# Fitting a minibinder to the strands of a cupin

How does a small protein grip a surface where oily and charged side chains lie side by side? The site on this target, a cupin, is made mostly of beta strands and mixes methionine, isoleucine and leucine with arginine and glutamate. A binder must cover nonpolar atoms while finding partners for any polar groups it shuts away from water.

Target sequence: MVKHIMHNNNLLAIIIKKNFDIEGIHFFTPDDFSQQLAYMHHQTGKIIEPHIHNPVPRQVHFTQEVLFVRKGMLRVDFYDEEQRYLESHILEAGDIILLASGGHGFEVLEEIEMIEVKQGPYAGEKDKTRFIGAI

Starting minibinder, 77 residues: RLSERVGPGRAAYKARYVRGDLEVNAQIFHMGDDRFALFFRVSTPEGPDTLLVDLDEDEAEAALAEAEALFAELEAQ

All structures and binding outcomes here are computed estimates, and none has been measured. Each candidate is made from the template, the best design so far, and edits always refer to binder residues.

## The binder's sheet face

Does predicted binding rise after Q27E+G32V?

Result: No, it falls. In the template, Q27 on the binder's second strand hydrogen-bonds to target R75, while G32 only grazes target Y85 and L86. The candidate has no reliable pose. Glutamate might seem a natural partner for arginine, but target E107 lies nearby and could repel it. Valine also restricts a backbone that glycine left flexible, so either edit could be responsible.

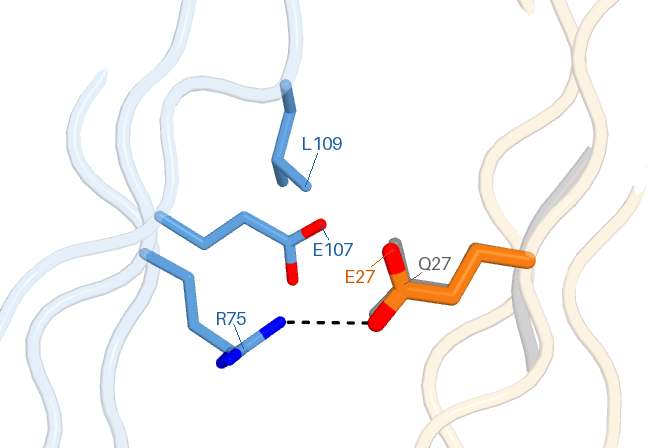
Q27E beside target R75, E107 and L109, with the old side chain in gray, the new one in orange and target residues in blue. In every panel, a dashed line is a polar contact in that particular model; the text counts only contacts that most of the models share.

Is R35E+L52Q expected to disrupt association with the target?

Result: Yes, predicted association suffers. Binder R35, on the third strand, donates a hydrogen bond to the backbone of target S88, and L52, on the fourth, rests against target I90. Glutamate cannot donate that bond, and glutamine brings a polar amide to an oily contact. Both are plausible costs, but the candidate cannot be placed with confidence.

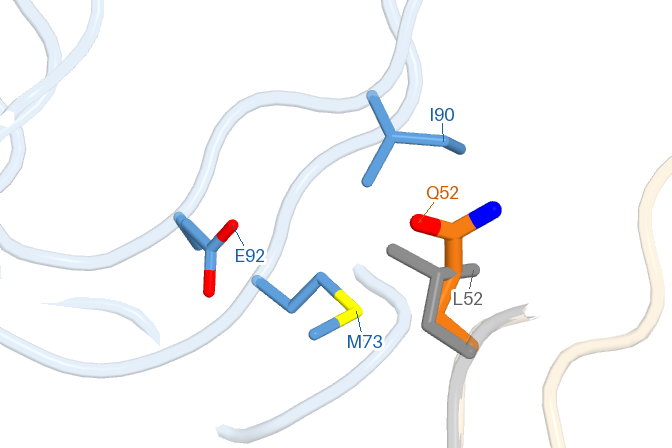
L52Q near target M73, I90 and E92.

Would the binder be predicted to bind better or worse after H30R?

Result: Worse, apparently. Binder H30, on the second strand, only brushes target Y85, and the arginine version finds no dependable pose. So faint a contact does not explain the loss.

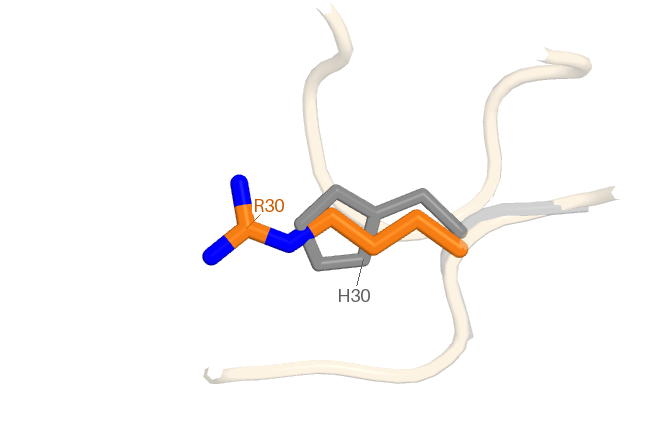
H30R laid onto the earlier design's pose, with no target residue close enough to be drawn.

Put plainly, does F29Y help or harm modelled binding?

Result: It harms. The ring of binder F29, on the second strand, lies against target R75, whose flat guanidinium group and aliphatic stem suit an aromatic neighbour. Tyrosine adds only a hydroxyl, yet the pose becomes uncertain. Perhaps that hydroxyl lacks room or a hydrogen-bond partner.

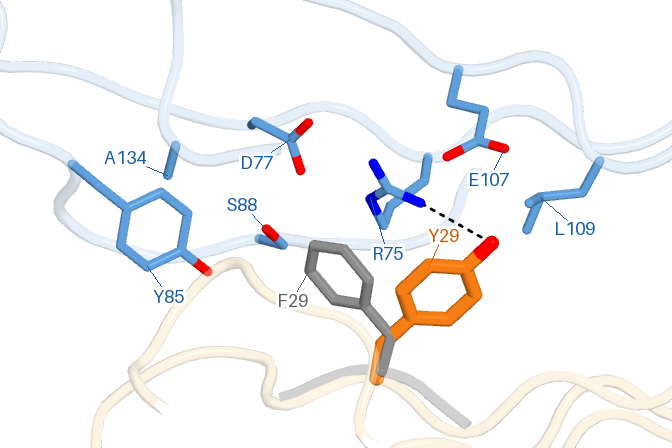
F29Y among target residues including R75, D77, Y85 and S88.

Does F29L+T50P sacrifice predicted binding strength?

Result: Yes, computed strength drops. Leucine removes the binder's ring from target R75. Binder T50, on the fourth strand, touches target M73 and hydrogen-bonds to E110; proline lacks its hydroxyl and tends to distort strands. No convincing complex emerges, and the two possible costs cannot be separated.

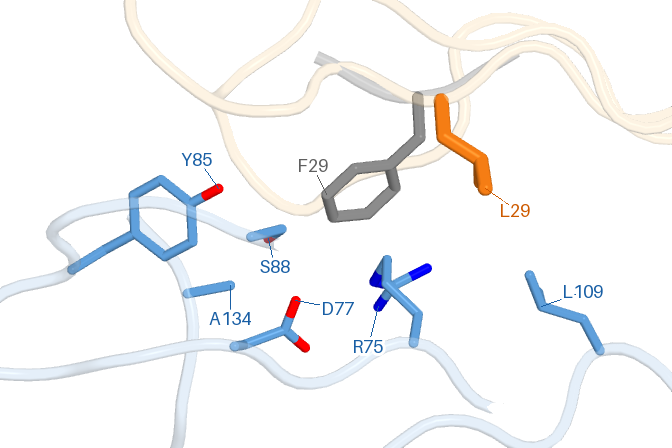
F29L with target residues including R75, Y85, S88 and L109.

Does computed binding rise after F39Y+R41S+T50I?

Result: No, it stays about level. On the binder's third strand, Y39 keeps phenylalanine's packing against target M73 and L109, extends it to E110, and adds hydrogen bonds to E110 and the L109 backbone. Binder S41 gives up arginine's packing and salt bridge with target E110. Binder I50 stays against target M73 but trades its hydrogen bond to E110 for packing, and binder P48 now leans on that glutamate too. Gains and losses seem to cancel, and the starting design remains the template.

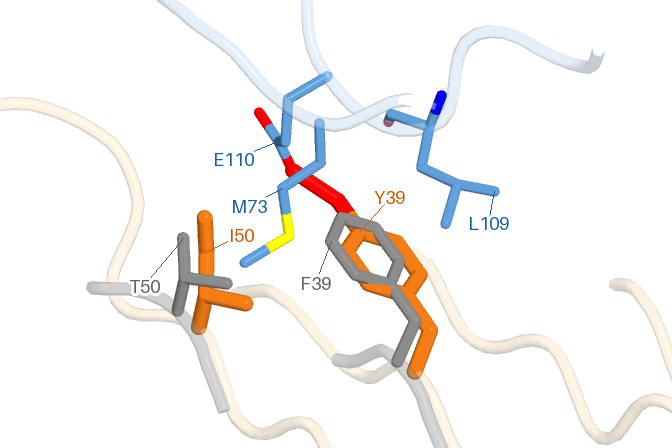
F39Y and T50I beside target M73, L109 and E110.

## The second strand, facing target S88 and R75

Does M31N disrupt the modelled association?

Result: No, predicted association improves, and this candidate becomes the template. Binder M31 lies across target S88, H89 and I90, with backbone hydrogen bonds to target Y85 and S88. The shorter, polar asparagine instead hydrogen-bonds to target H89 and the S88 backbone.

The pose shifts as well. Binder F29 gains packing against target S88 and I90, while binder P8 leaves target Y85 and binder R35 loses its bond to target S88. Binder K14 also comes close to the like charge of target R75. The new hydrogen bonds and better-seated ring appear to outweigh these costs.

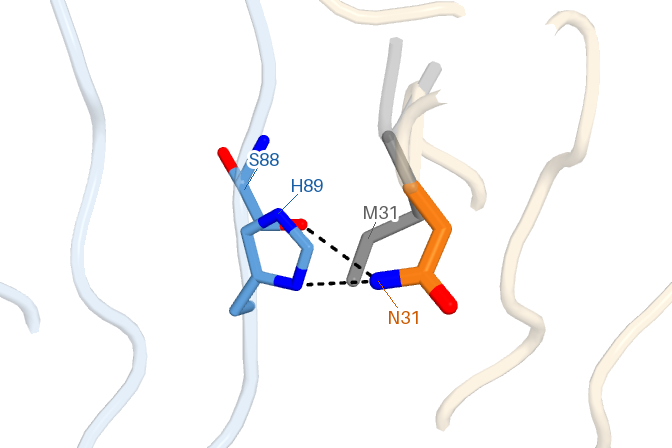
M31N beside target S88 and H89, with the old binder laid onto the new pose.

Should we expect better or worse binding after Q27R?

Result: Far worse, by prediction. In this template, binder Q27 hydrogen-bonds to both R75 and E107 of the target. An amide can serve these opposite charges because it both accepts and donates. Arginine only donates and would bring positive charge toward target R75, which may be why no reliable pose results.

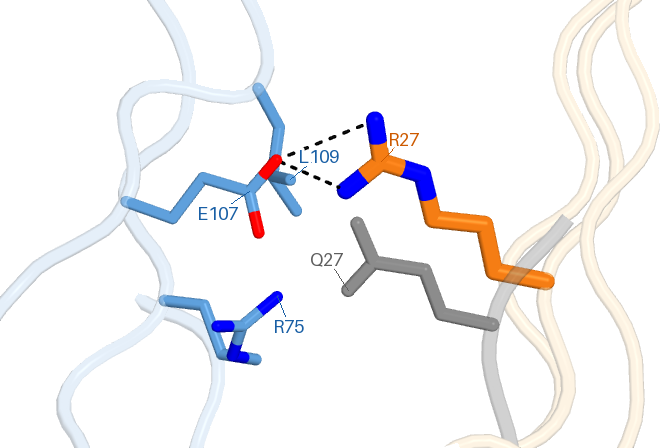
Q27R near target R75, E107 and L109.

Does H30Y help or harm predicted binding?

Result: It harms it greatly. Binder H30 now rests on target E87 and shares a backbone hydrogen bond with target S88. With tyrosine, the binder's placement is uncertain. A larger rigid ring may fit poorly beside that backbone pairing.

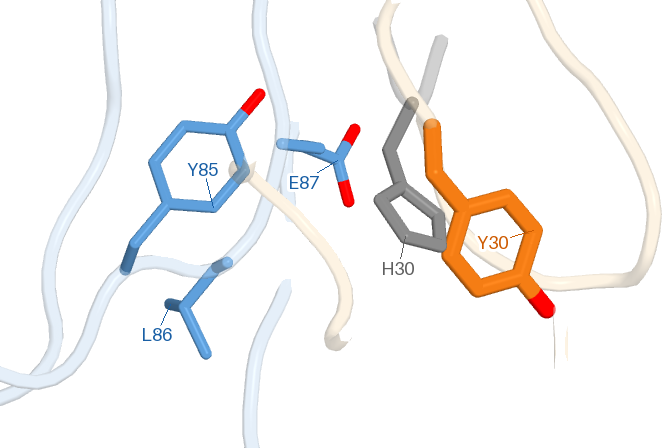
H30Y laid onto the earlier design's pose, near target Y85, L86 and E87.

## The loop near target Y85 and the neighbouring strands

Does R10Y+R41S sacrifice computed binding strength?

Result: Yes, a great deal of predicted strength is lost. Binder R10, in a loop, scarcely reaches target Y85, whereas binder R41 forms a salt bridge with target E110. The candidate has no trustworthy pose. Losing the bridge is a tempting explanation, but R41S is tolerated alongside F39Y+T50I, where other contacts may compensate, and R10Y could contribute here.

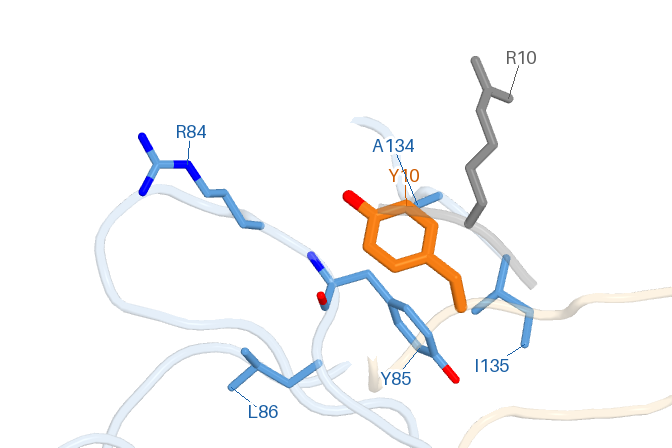
R10Y laid onto the earlier design's pose, near target R84, Y85, L86, A134 and I135.

Does predicted binding rise after R10V?

Result: Yes, it rises, and the edit joins the template. The binder's arginine only skims target Y85, and valine makes no lasting target contact, so contacts do not explain the gain. An effect on the loop's shape is one possibility.

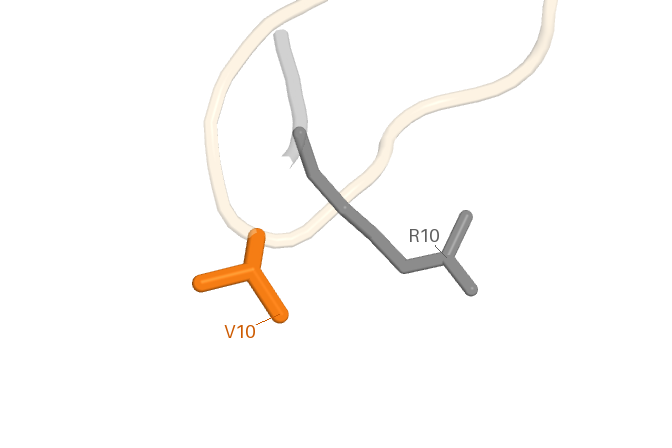
R10V with the old binder laid onto the new pose and no target residue near enough to be drawn.

Is Q27L+R41S predicted to disrupt association?

Result: Yes, modelled association is severely disrupted. Leucine cannot make the hydrogen bonds from binder Q27 to target R75 and E107, and serine cannot keep the salt bridge to target E110. Two polar anchors go at once and no credible pose remains, so neither edit can be blamed alone.

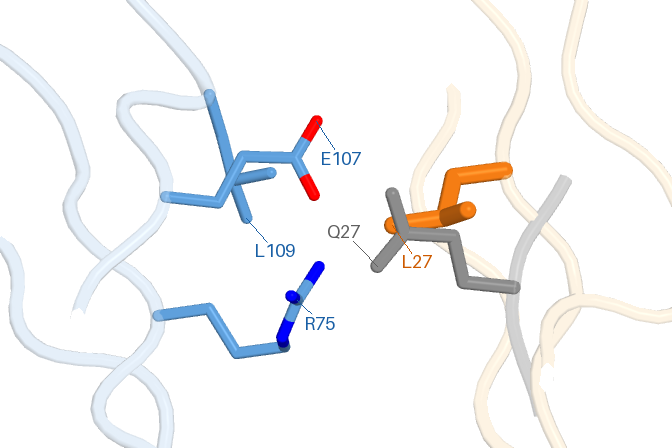
Q27L beside target R75, E107 and L109.

Would modelled binding be better or worse after Q27Y?

Result: Much worse, apparently. Tyrosine's hydroxyl can both donate and accept, but it sits at the end of a bulky, rigid ring, and the candidate cannot be positioned reliably. Together with the other edits at binder position 27, this suggests that bridging target R75 and E107 takes glutamine's shape as well as its neutral, polar chemistry.

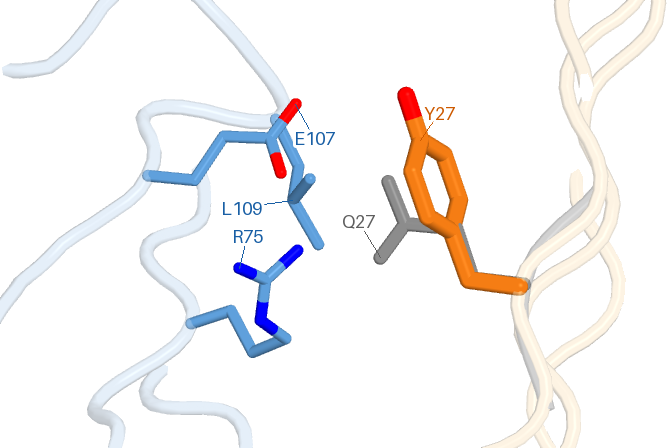
Q27Y laid onto the earlier design's pose, near target R75, E107 and L109.

Does A12P+A37M cost any predicted binding strength?

Result: No, computed strength improves, and both edits are carried forward. In the binder's loop, A12 hardly meets target I135, whereas proline nestles against both Y85 and I135. On the third strand, binder position 37 goes from no steady contact to a light touch on target I90, and binder F39 loses its packing there.

Binder G9 and H30 also gain hydrogen bonds to the backbone of target L86. Proline may supply nonpolar surface while stiffening the loop in a useful shape, although its share of the gain is not isolated.

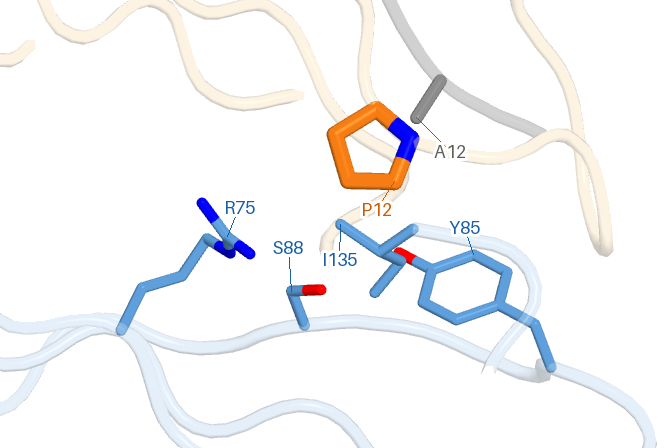
A12P among target R75, Y85, S88 and I135.

## Along the target strand from L86 to I90

In plain terms, does N31K help or harm computed binding?

Result: It harms it badly. Binder N31 hydrogen-bonds to target H89 and the S88 backbone, while lysine merely grazes target Y85. The pose shifts: binder G9 loses its backbone bond to target L86, and binder P12 leaves target Y85 and I135. New packing, of binder P8 on target Y85 and binder V10 on target A134 and I135, does not appear to compensate. A long, charged chain probably cannot reproduce the short amide's geometry.

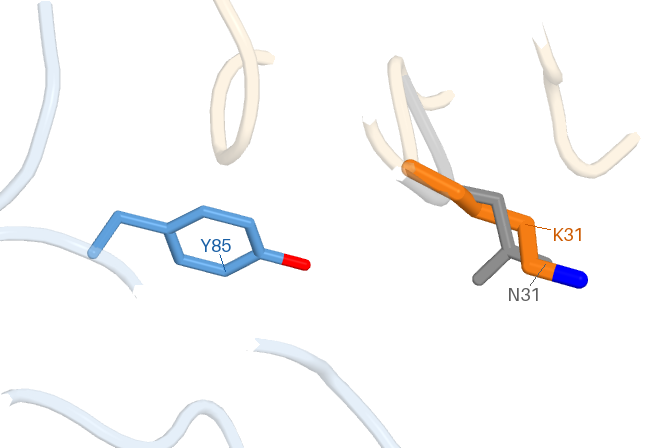
N31K near target Y85, with the old binder laid onto the new pose.

Does modelled binding rise after E23D+H30M+A67V?

Result: Yes, it rises, and all three edits enter the template. Binder positions 23, on the second strand, and 67, on the helix, have no steady target contact before or after. Binder M30 keeps histidine's packing on target E87 and its backbone pairing with S88, but drops the hydrogen bond to target L86. Binder G9 switches its backbone bond from target L86 to Y85, and binder P12 loses target I135.

Flexible, uncharged methionine may fit where arginine and tyrosine do not. Still, the contacts offer no clear reason for the gain, and no single edit can take the credit.

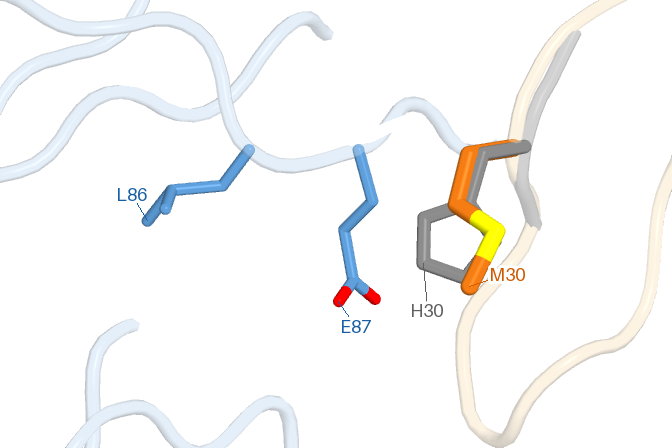
H30M beside target L86 and E87.

Does N31G+T50N disrupt the predicted association?

Result: Yes, computed association weakens sharply. Without a side chain, binder G31 loses asparagine's hydrogen bonds and only brushes target E87, S88 and H89. Binder N50 keeps threonine's hydrogen bond to target E110 but not its packing on M73, and binder M30 comes away from target E87. Both edits remove contacts, so both may contribute, and the template stands.

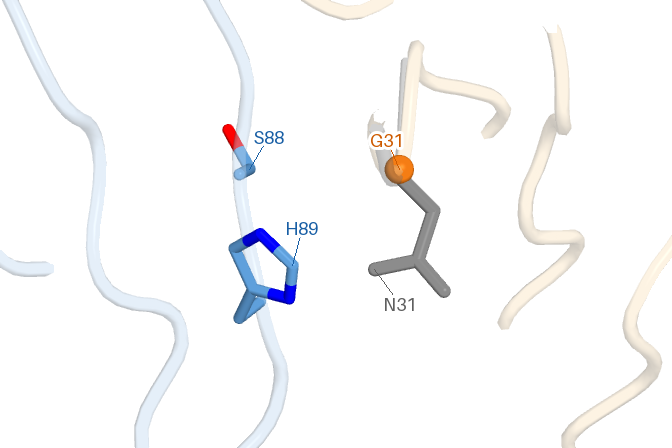
N31G near target S88 and H89.

## The whole interface

The best design carries R10V+A12P+E23D+H30M+M31N+A37M+A67V. It is predicted to bind far better than the start, and its interface is modelled with confidence.

Final sequence: RLSERVGPGVAPYKARYVRGDLDVNAQIFMNGDDRFMLFFRVSTPEGPDTLLVDLDEDEAEAALAEVEALFAELEAQ

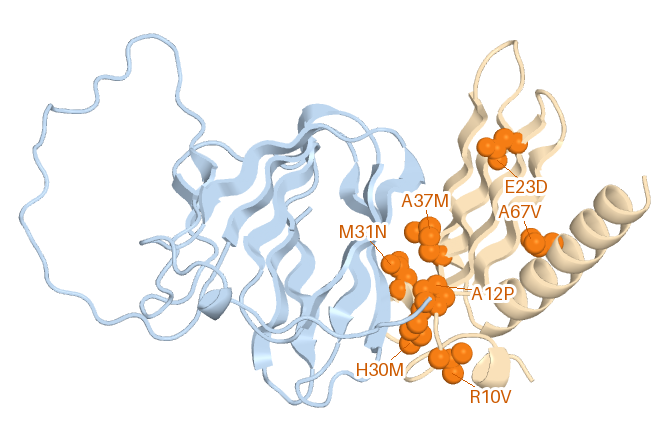
The whole final complex, with the target in pale blue, the binder in pale orange and side chains that differ from the start as orange spheres.

What does this target want from a binder? The predictions favor two neutral amides on the binder's second strand: glutamine at 27 to bridge target R75 and E107, and asparagine at 31 to meet target H89 and the S88 backbone. Between them, they favor phenylalanine at 29, against target R75, S88 and I90. Methionine or histidine at binder position 30 can rest on target E87 while its backbone pairs with S88.

On the neighbouring strands, binder F39, T50 and L52 cover the oily patch of target M73, I90 and L109, while binder R41 and T50 give target E110 polar partners. The combination of Y39, S41 and I50 serves that region about as well in the starting design. In the binder's loop, the favored arrangement has valine at 10, proline at 12 against target R75 and Y85, and a backbone bond from G9 to target Y85.

The predictions argue against charged or bulky replacements at binder position 27, tyrosine at 29, arginine or tyrosine at 30, and lysine at 31. Less directly, since the evidence comes from paired edits, they also discourage glycine at 31, proline or asparagine at 50, glutamine at 52, and removing R41 without offering target E110 another partner.